# Designing a minibinder against UPF0250 protein CL693_17275

The target is UPF0250 protein CL693_17275 from Pseudomonadota.

Target sequence: MSDLINGSGQKVVGSSEQEPPKIEFPCKDYPVKVMGDSGNDFHAFALEVMERHAPGLDQARITVKGSRNGRFQSITFLITATGPEQLQALHQELSASPMTKMVL

Starting binder sequence: GAKDEEYMFEADMINNFLNNPGAVNSFLKTFKDAGLVDEYKQAMKLVADLRELRRKTMKGGDLSGFAKALKERPELVDLFMRLIDIAIANQ

Predicted complex (target, then binder):
């Protein structure tokens, strides 16, 4: 058993310096990708969560891609990441919705 | 081309998933912890197959080759989406 890392990026004691270079905060243009149900309900939910945690995000830079069969969409937000607590909170809140499939 | 864009969503999503060790580990652990032995075996093989397909077809950061390969192997994409749904239902 090499590392004690669980999913969603939660750190576990004893895990190591194998991570990529540390992010300096604040980090401009930090991408958050959210995949979930197609349609306006999921899009509006994700945007509301992201604007609360990252006020002032530029909505013109939000990109949306749809799956081949139209069941899912992926929304990419570019935010100023202010710290790991902010990122953890937005991941937790986004993931709490049954409309959300993945937060990356 | 438009055909490559058709699978670009799937390629991008799978690439980001494979590049997130926490997501991969959580995905696999969900099946193991739920006692879903067949799904666990399928998921392990699928992750390995997707990694190998990506390795063979992706150049630098360009996903177009991987997307084209996934279009030729739609059963991998379908299985991935089904296993994601099962994992979510068991979290």
């Amino acid at each position: 058993m090499s590392d004690l890392i669980n999913g969603s990026g939660q750190k576990v004691v004893g895990s190591s310096e194998q991570e990529p270079p540390k992010i300096e905060f604040p980090c401009k243009d930090y991408p958050v990708k959210v995949m979930g149900d197609s349609g306006n309900d999921f899009h509006a939910f994700a945007l509301e969560v992201m604007e609360r945690h990252a006020p002032g995000l530029d909505q013109a830079r939000i990109t949306v891609k749809g799956s081949r069969n139209g069941r899912f969409q992926s929304i990419t937000f570019l935010i100023t990441a202010t710290g790991p607590e902010q990122l953890q909170a937005l991941h937790q809140e986004l993931s709490a919705s049954p409309m959300t499939k993945m937060v990356l | 081309g438009a055909k490559d864009e058709e699978y670009m969503f799937e390629a991008d999503m799978i690439n980001n998933f494979l590049n997130n060790p926490g997501a991969v580990n959580s995905f696999l652990k969900t099946f193991k912890d739920a006692g879903l032995v067949d799904e666990y075996k399928q998921a392990m093989k699928l992750v390995a197959d997707l990694r190998e397909l990506r390795r063979k077809t992706m150049k630098g950061g360009d996903l177009s080759g991987f997307a084209k390969a996934l279009k030729e192997r739609p059963e991998l994409v379908d299985l991935f989406m089904r296993l994601i749904d099962i994992a979510i239902a068991n979290q």

All structures and changes in binding described here are computed, and none has been tested by experiment.

## Variant 1

What does M13F + N16D, in the first helix, do to the starting binder?

Result: Predicted affinity increases greatly. The starting binder has no reliably modeled position on the target, whereas this variant settles against its strands. Binder F13 packs against target K33, M35, M102 and L104, and binder D16 forms a salt bridge with target K33. An aromatic ring on a largely nonpolar patch and a negative charge beside a lysine both plausibly help, though their contributions cannot be separated. This variant becomes the parent, the design on which further mutations are made.

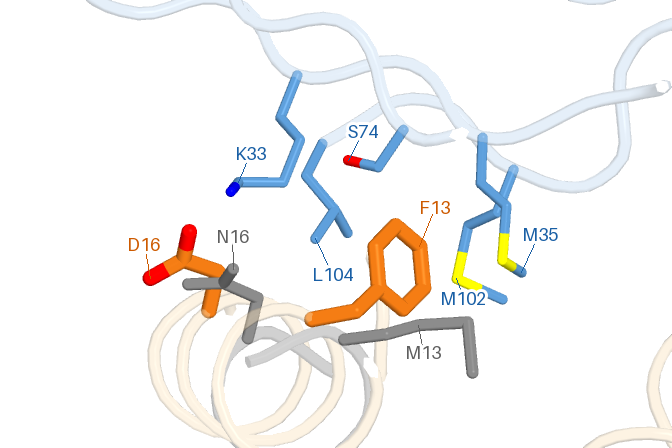
M13F + N16D, with old side chains in gray, new ones in orange, and target K33, M35, S74, M102 and L104 in blue. Here and below, any dashes link polar atoms that lie close in one sampled model; some don't hold up in repeat predictions, and the text doesn't count them.

## Variant 2

How does the parent respond to E6Q + F17Y, both in helix 1?

Result: Predicted binding is much weaker, and the parent stays. Binder position 6 still lies against target R68, and position 17 against target M102 and L104. The binder shifts, bringing its E10 and D78 into contact with R68. These additions apparently fail to offset putting a hydroxyl beside nonpolar side chains, removing a negative charge near an arginine, or both.

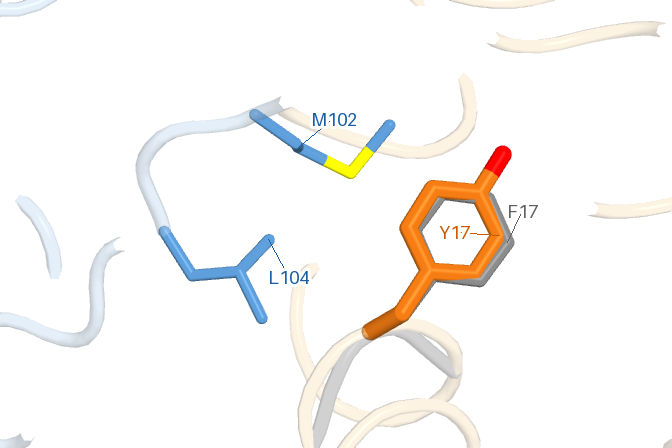
F17Y beside target M102 and L104, with the old binder laid onto the new pose.

## Variant 3

What happens when neighbors in helix 1 change together in D16N + F17W?

Result: The pair is predicted to destabilize the complex severely and is dropped. The binder can no longer be placed with confidence. Asparagine lacks the charge that pairs binder D16 with target K33, and tryptophan may be too bulky for the place F17 occupies against target M102 and L104.

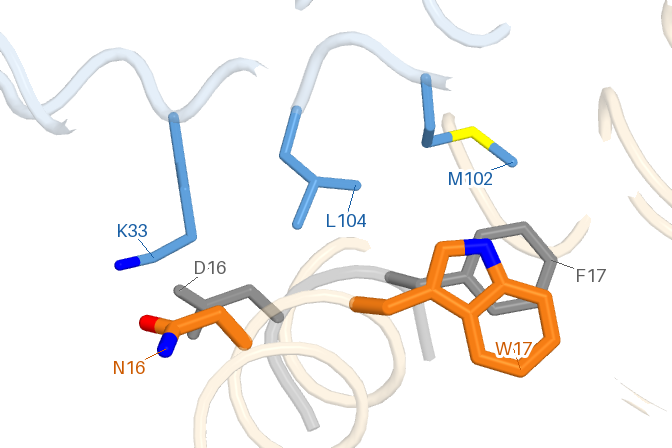
D16N + F17W with target K33, M102 and L104.

## Variant 4

How does F13V + I84D, spanning helices 1 and 5, compare with the parent?

Result: This variant is expected to be a far weaker binder, with no dependable binding position, and is set aside. In the parent, F13 covers target K33, M35, M102 and L104, while I84 rests on target K101 and M102. Valine probably cannot span the first patch, and aspartate puts a charge where a nonpolar side chain fits.

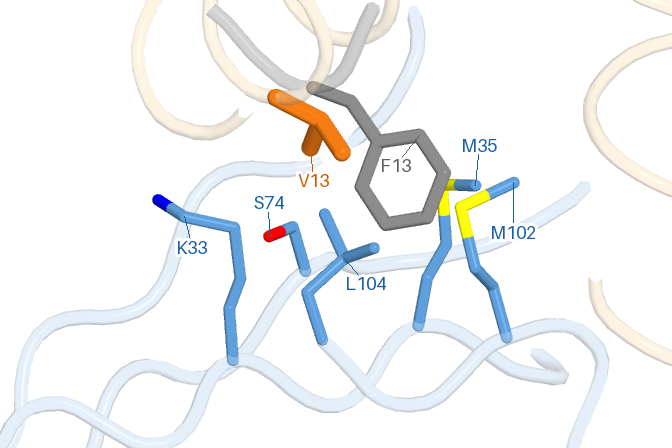
F13V with target K33, M35, S74, M102 and L104.

## Variant 5

What follows from F31L + L76M, two nonpolar swaps in helices 2 and 5?

Result: Predicted affinity decreases sharply, so neither mutation is kept. Neither position makes a consistent target contact before or after, yet the binder moves and its I84 loses contact with target K101. The contacts do little to explain so large an effect, though altered packing within the binder is one possibility.

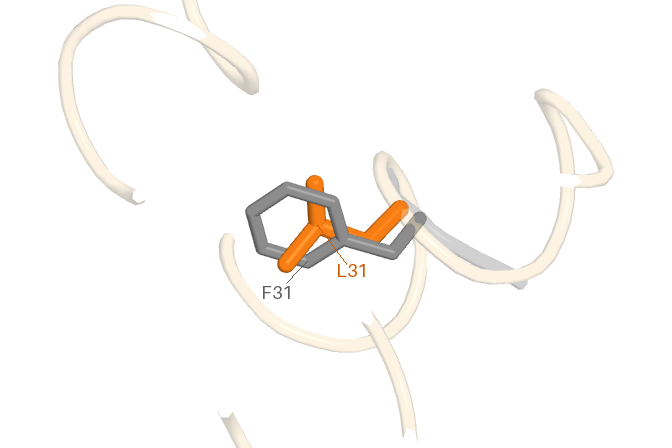
F31L, with the old binder laid onto the new pose and no target residue near enough to draw.

## Variant 6

What is the effect of F17L + D85T, in helices 1 and 5?

Result: Predicted binding is far weaker, and the parent is retained. Binder L17 reaches target L104 but misses M102, which phenylalanine also covers. Binder T85 loses the aspartate's salt bridge to target K101 and only grazes R71 and F72. The binder shifts, and its E10 gains a hydrogen bond to the backbone of target R68, apparently too little compensation for the lost packing and charge pair.

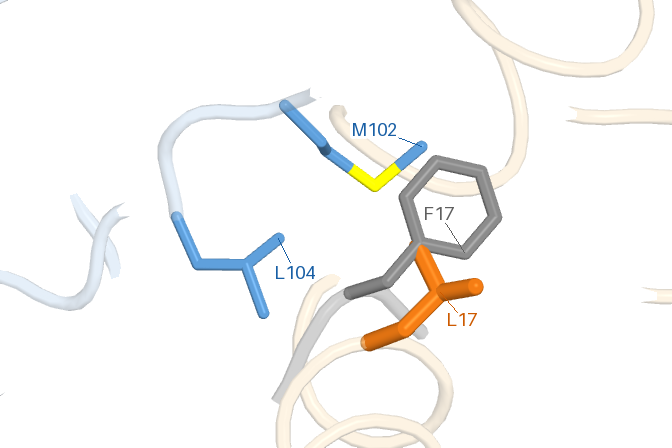
F17L next to target M102 and L104.

## Variant 7

How does D16N + P21D, in helices 1 and 2, affect the complex?

Result: It is predicted to destabilize the complex greatly and is not carried forward. No reliable binding arrangement remains. Binder P21 has no lasting target contact in the parent, so losing the salt bridge between binder D16 and target K33 is the more direct explanation. Variant 3 agrees, although neither variant tests D16N alone.

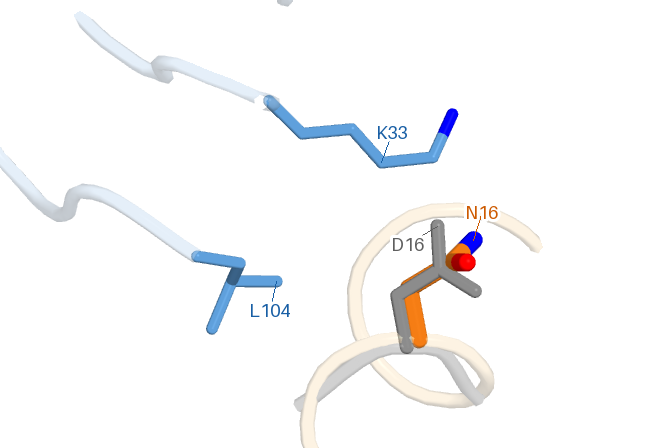
D16N with target K33 and L104.

## Variant 8

How does P21D + I88K, in helices 2 and 5, affect the complex?

Result: It is predicted to stabilize the complex greatly and gives the new parent. Where binder I88 rests against target K101, K88 hydrogen bonds to the backbone of target S95, S97 and T100. Lysine's long, positively charged side chain seems well suited to the carbonyl oxygens where a target helix gives way to a loop. Binder F9 also gains contact with target F72. D21 stays off the interface, though an indirect contribution is possible, and its presence here further implicates D16N in variant 7.

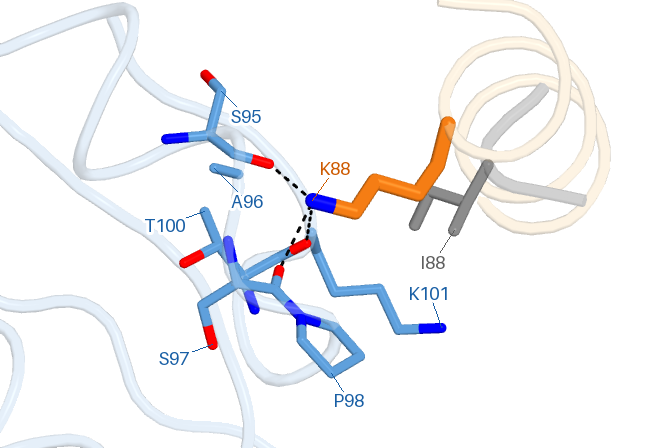
I88K with target S95, A96, S97, P98, T100 and K101.

## Variant 9

What does F17V + N25Y, in the first two helices, do to this parent?

Result: Predicted affinity decreases steeply, and both mutations are discarded. Binder V17 still touches target M102 and L104, but nearby binder F13 loses L104. Position 25 has no stable target contact with either side chain. The short, branched valine may fill this patch less completely than a phenyl ring does.

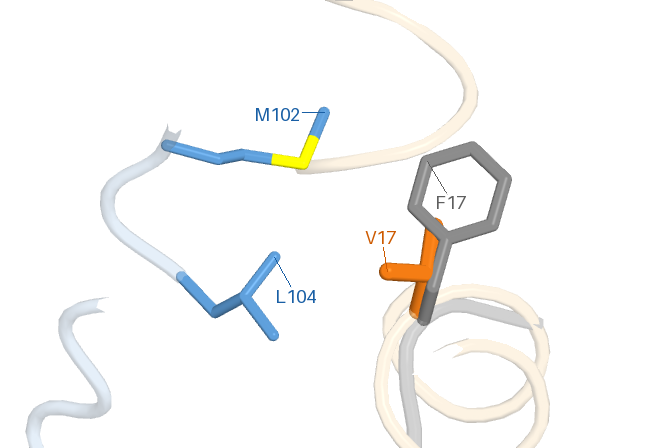
F17V near target M102 and L104, with the old binder superimposed on the new pose.

## Variant 10

How does the binder fare with D16Y + M81L, in helices 1 and 5?

Result: It is expected to be a much weaker binder, so the parent stands. Binder Y16 lies against target K33 and L104 but cannot form the salt bridge. Binder L81 keeps target F72 while trading M35 for R71. The binder shifts and gains contacts, including a salt bridge from its D78 to target R71, but its F9 loses target M35 and Q73. The missing charge and the rearranged packing around M35 could both contribute.

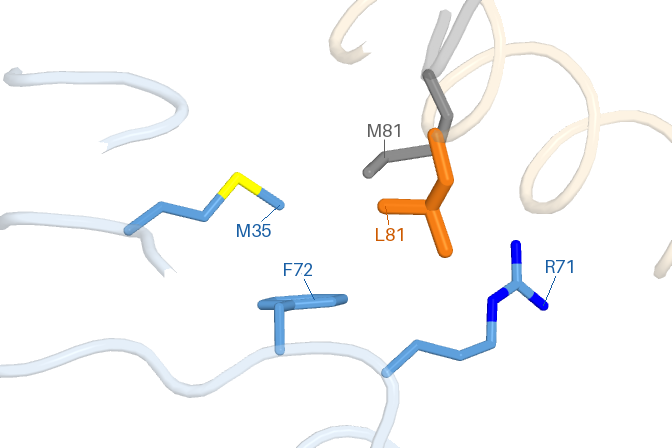
M81L with target M35, R71 and F72.

## Variant 11

What comes of I84L + Q91I, in helix 5 and at the binder's C terminus?

Result: Predicted binding is much weaker, and the pair is left behind. Binder L84 retains target M102 but loses the contact isoleucine makes with K101. Binder Q91 only brushes target S95, and I91 has no regular partner. Side-chain branching may matter at position 84, although these small contact changes do not fully explain the drop.

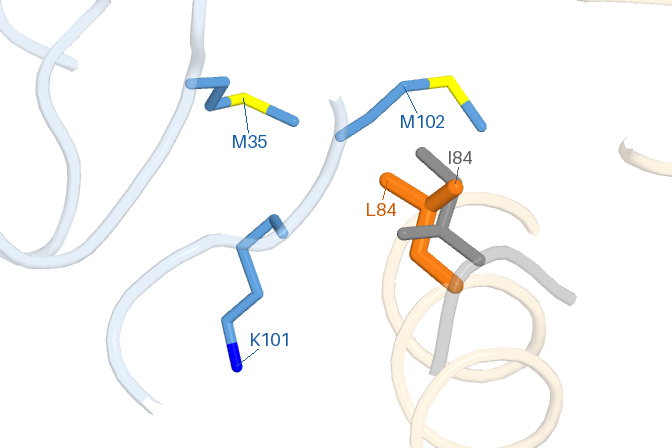
I84L beside target M35, K101 and M102.

## Variant 12

What happens with D12L + F13M, at adjacent positions in helix 1?

Result: Predicted affinity decreases greatly, leaving the parent in place. Binder L12 still touches target K65 but gives up the salt bridges to K33 and K65. Binder M13 keeps target M35 and M102 while losing K33 and L104. The binder shifts, and its F17, F27 and M81 lose contacts as N20 and F80 gain others. Flexible methionine may hold this patch less firmly than a rigid ring.

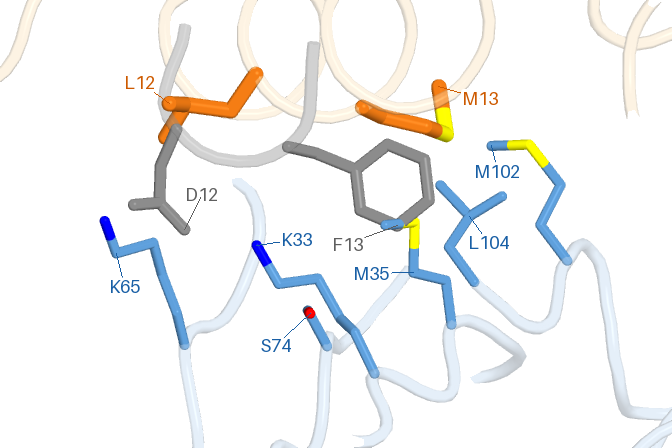
D12L + F13M with target K33, M35, K65, S74, M102 and L104.

## Variant 13

Where does F9L + N25Q, in helices 1 and 2, stand against the parent?

Result: This variant is expected to be a weaker binder and is not kept. Binder F9 spreads across target M35, K65, G66, S67, F72, Q73 and S74, whereas leucine no longer reaches M35, Q73 or S74. Binder position 25 remains off the interface, so reduced coverage at position 9 is the likelier cause, despite some added packing by binder I84 and K88.

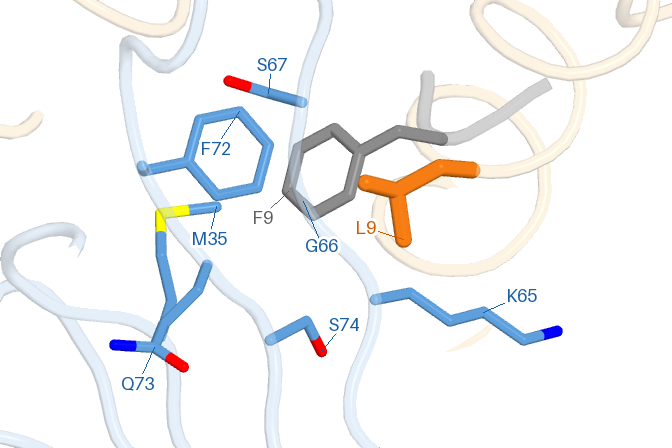
F9L among target M35, K65, G66, S67, F72, Q73 and S74.

## Variant 14

What does D12L + N25D, in the same two helices, do to the parent?

Result: Predicted binding is weaker, and the parent is unchanged. Binder L12 again loses the salt bridges to target K33 and K65, binder F9 loses target F72, and D25 makes no persistent target contact. This suggests that the charge at position 12 is useful. The larger drop in variant 12 hints that F13M carries a cost of its own.

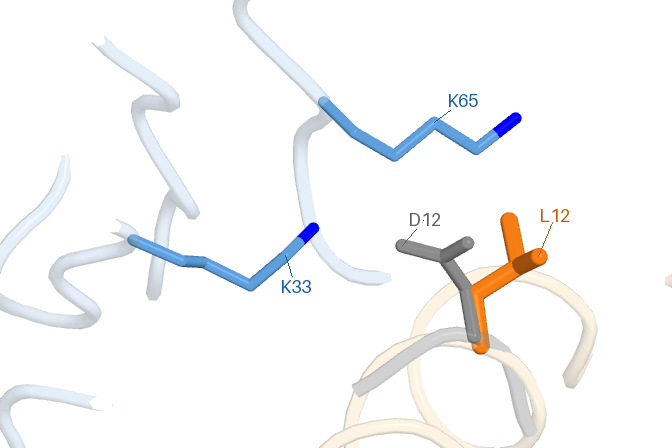
D12L with target K33 and K65.

## Variant 15

How does the binder fare with G1S + E10F, at its N terminus and in helix 1?

Result: It is expected to be a stronger binder and becomes the parent. Binder E10 only skims target R68, while F10 packs against target F72, plausibly extending the nonpolar interface by pairing two aromatic rings. Nearby, binder E5 gains contact with target S67 and a hydrogen bond to the R68 backbone, as binder E6 loses R68 and F9 loses S67. Position 1 has no consistent target contact, which points to E10F without isolating it.

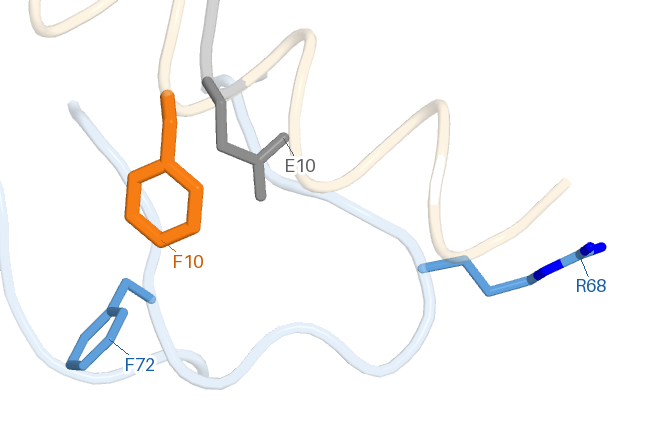
E10F beside target R68 and F72.

## Variant 16

What is the effect of D85E + K88A, both in helix 5?

Result: Predicted affinity decreases, and the parent is kept. Binder E85 touches target K101 but no longer forms a salt bridge, suggesting that side-chain length matters as well as charge. Binder A88 cannot make lysine's hydrogen bonds to the backbone of target S95, S97 and T100. Farther away, binder E5 and F10 also lose their target contacts.

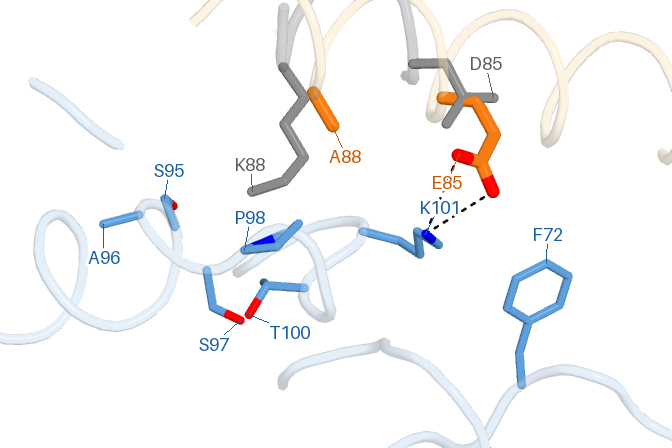
D85E + K88A with target F72, S95, A96, S97, P98, T100 and K101.

## What does this target want from a binder?

Variant 15 is the best design overall, with much stronger predicted binding than the start and a confidently modeled interface. It carries G1S + E10F + M13F + N16D + P21D + I88K.

Final sequence: SAKDEEYMFFADFINDFLNNDGAVNSFLKTFKDAGLVDEYKQAMKLVADLRELRRKTMKGGDLSGFAKALKERPELVDLFMRLIDIAKANQ

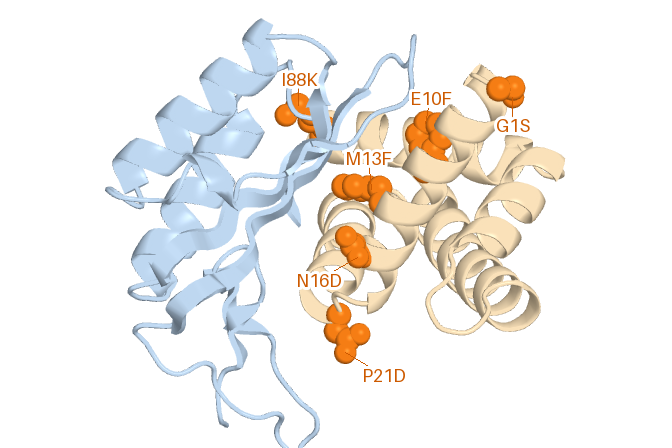
The whole final complex, with the target in pale blue, the binder in pale orange and side chains that differ from the start as orange spheres.

The predictions favor a nonpolar binder face laid across the target's strands. In helix 1, F9 and F10 meet target F72, while F13 and F17 cover target M102 and L104, with F9 and F13 also sharing M35. Binder A23 and F27 in helix 2, and M81 and I84 in helix 5, complete that face.

Around it, they favor aspartates facing lysines: binder D12 with target K33 and K65, D16 with K33, and D85 with K101. Binder K88 and E5 add hydrogen bonds to the target backbone, at S95, S97 and T100 and at R68, respectively.

Because the mutations come in pairs, each preference is an inference. The predictions argue against smaller side chains at binder positions 9, 13 and 17, tyrosine or tryptophan at 17, and replacing the interface aspartates or K88. Even conservative swaps at 81 and 84, or away from the interface at 31 and 76, accompany much weaker predicted binding, so shape appears to matter alongside nonpolar character.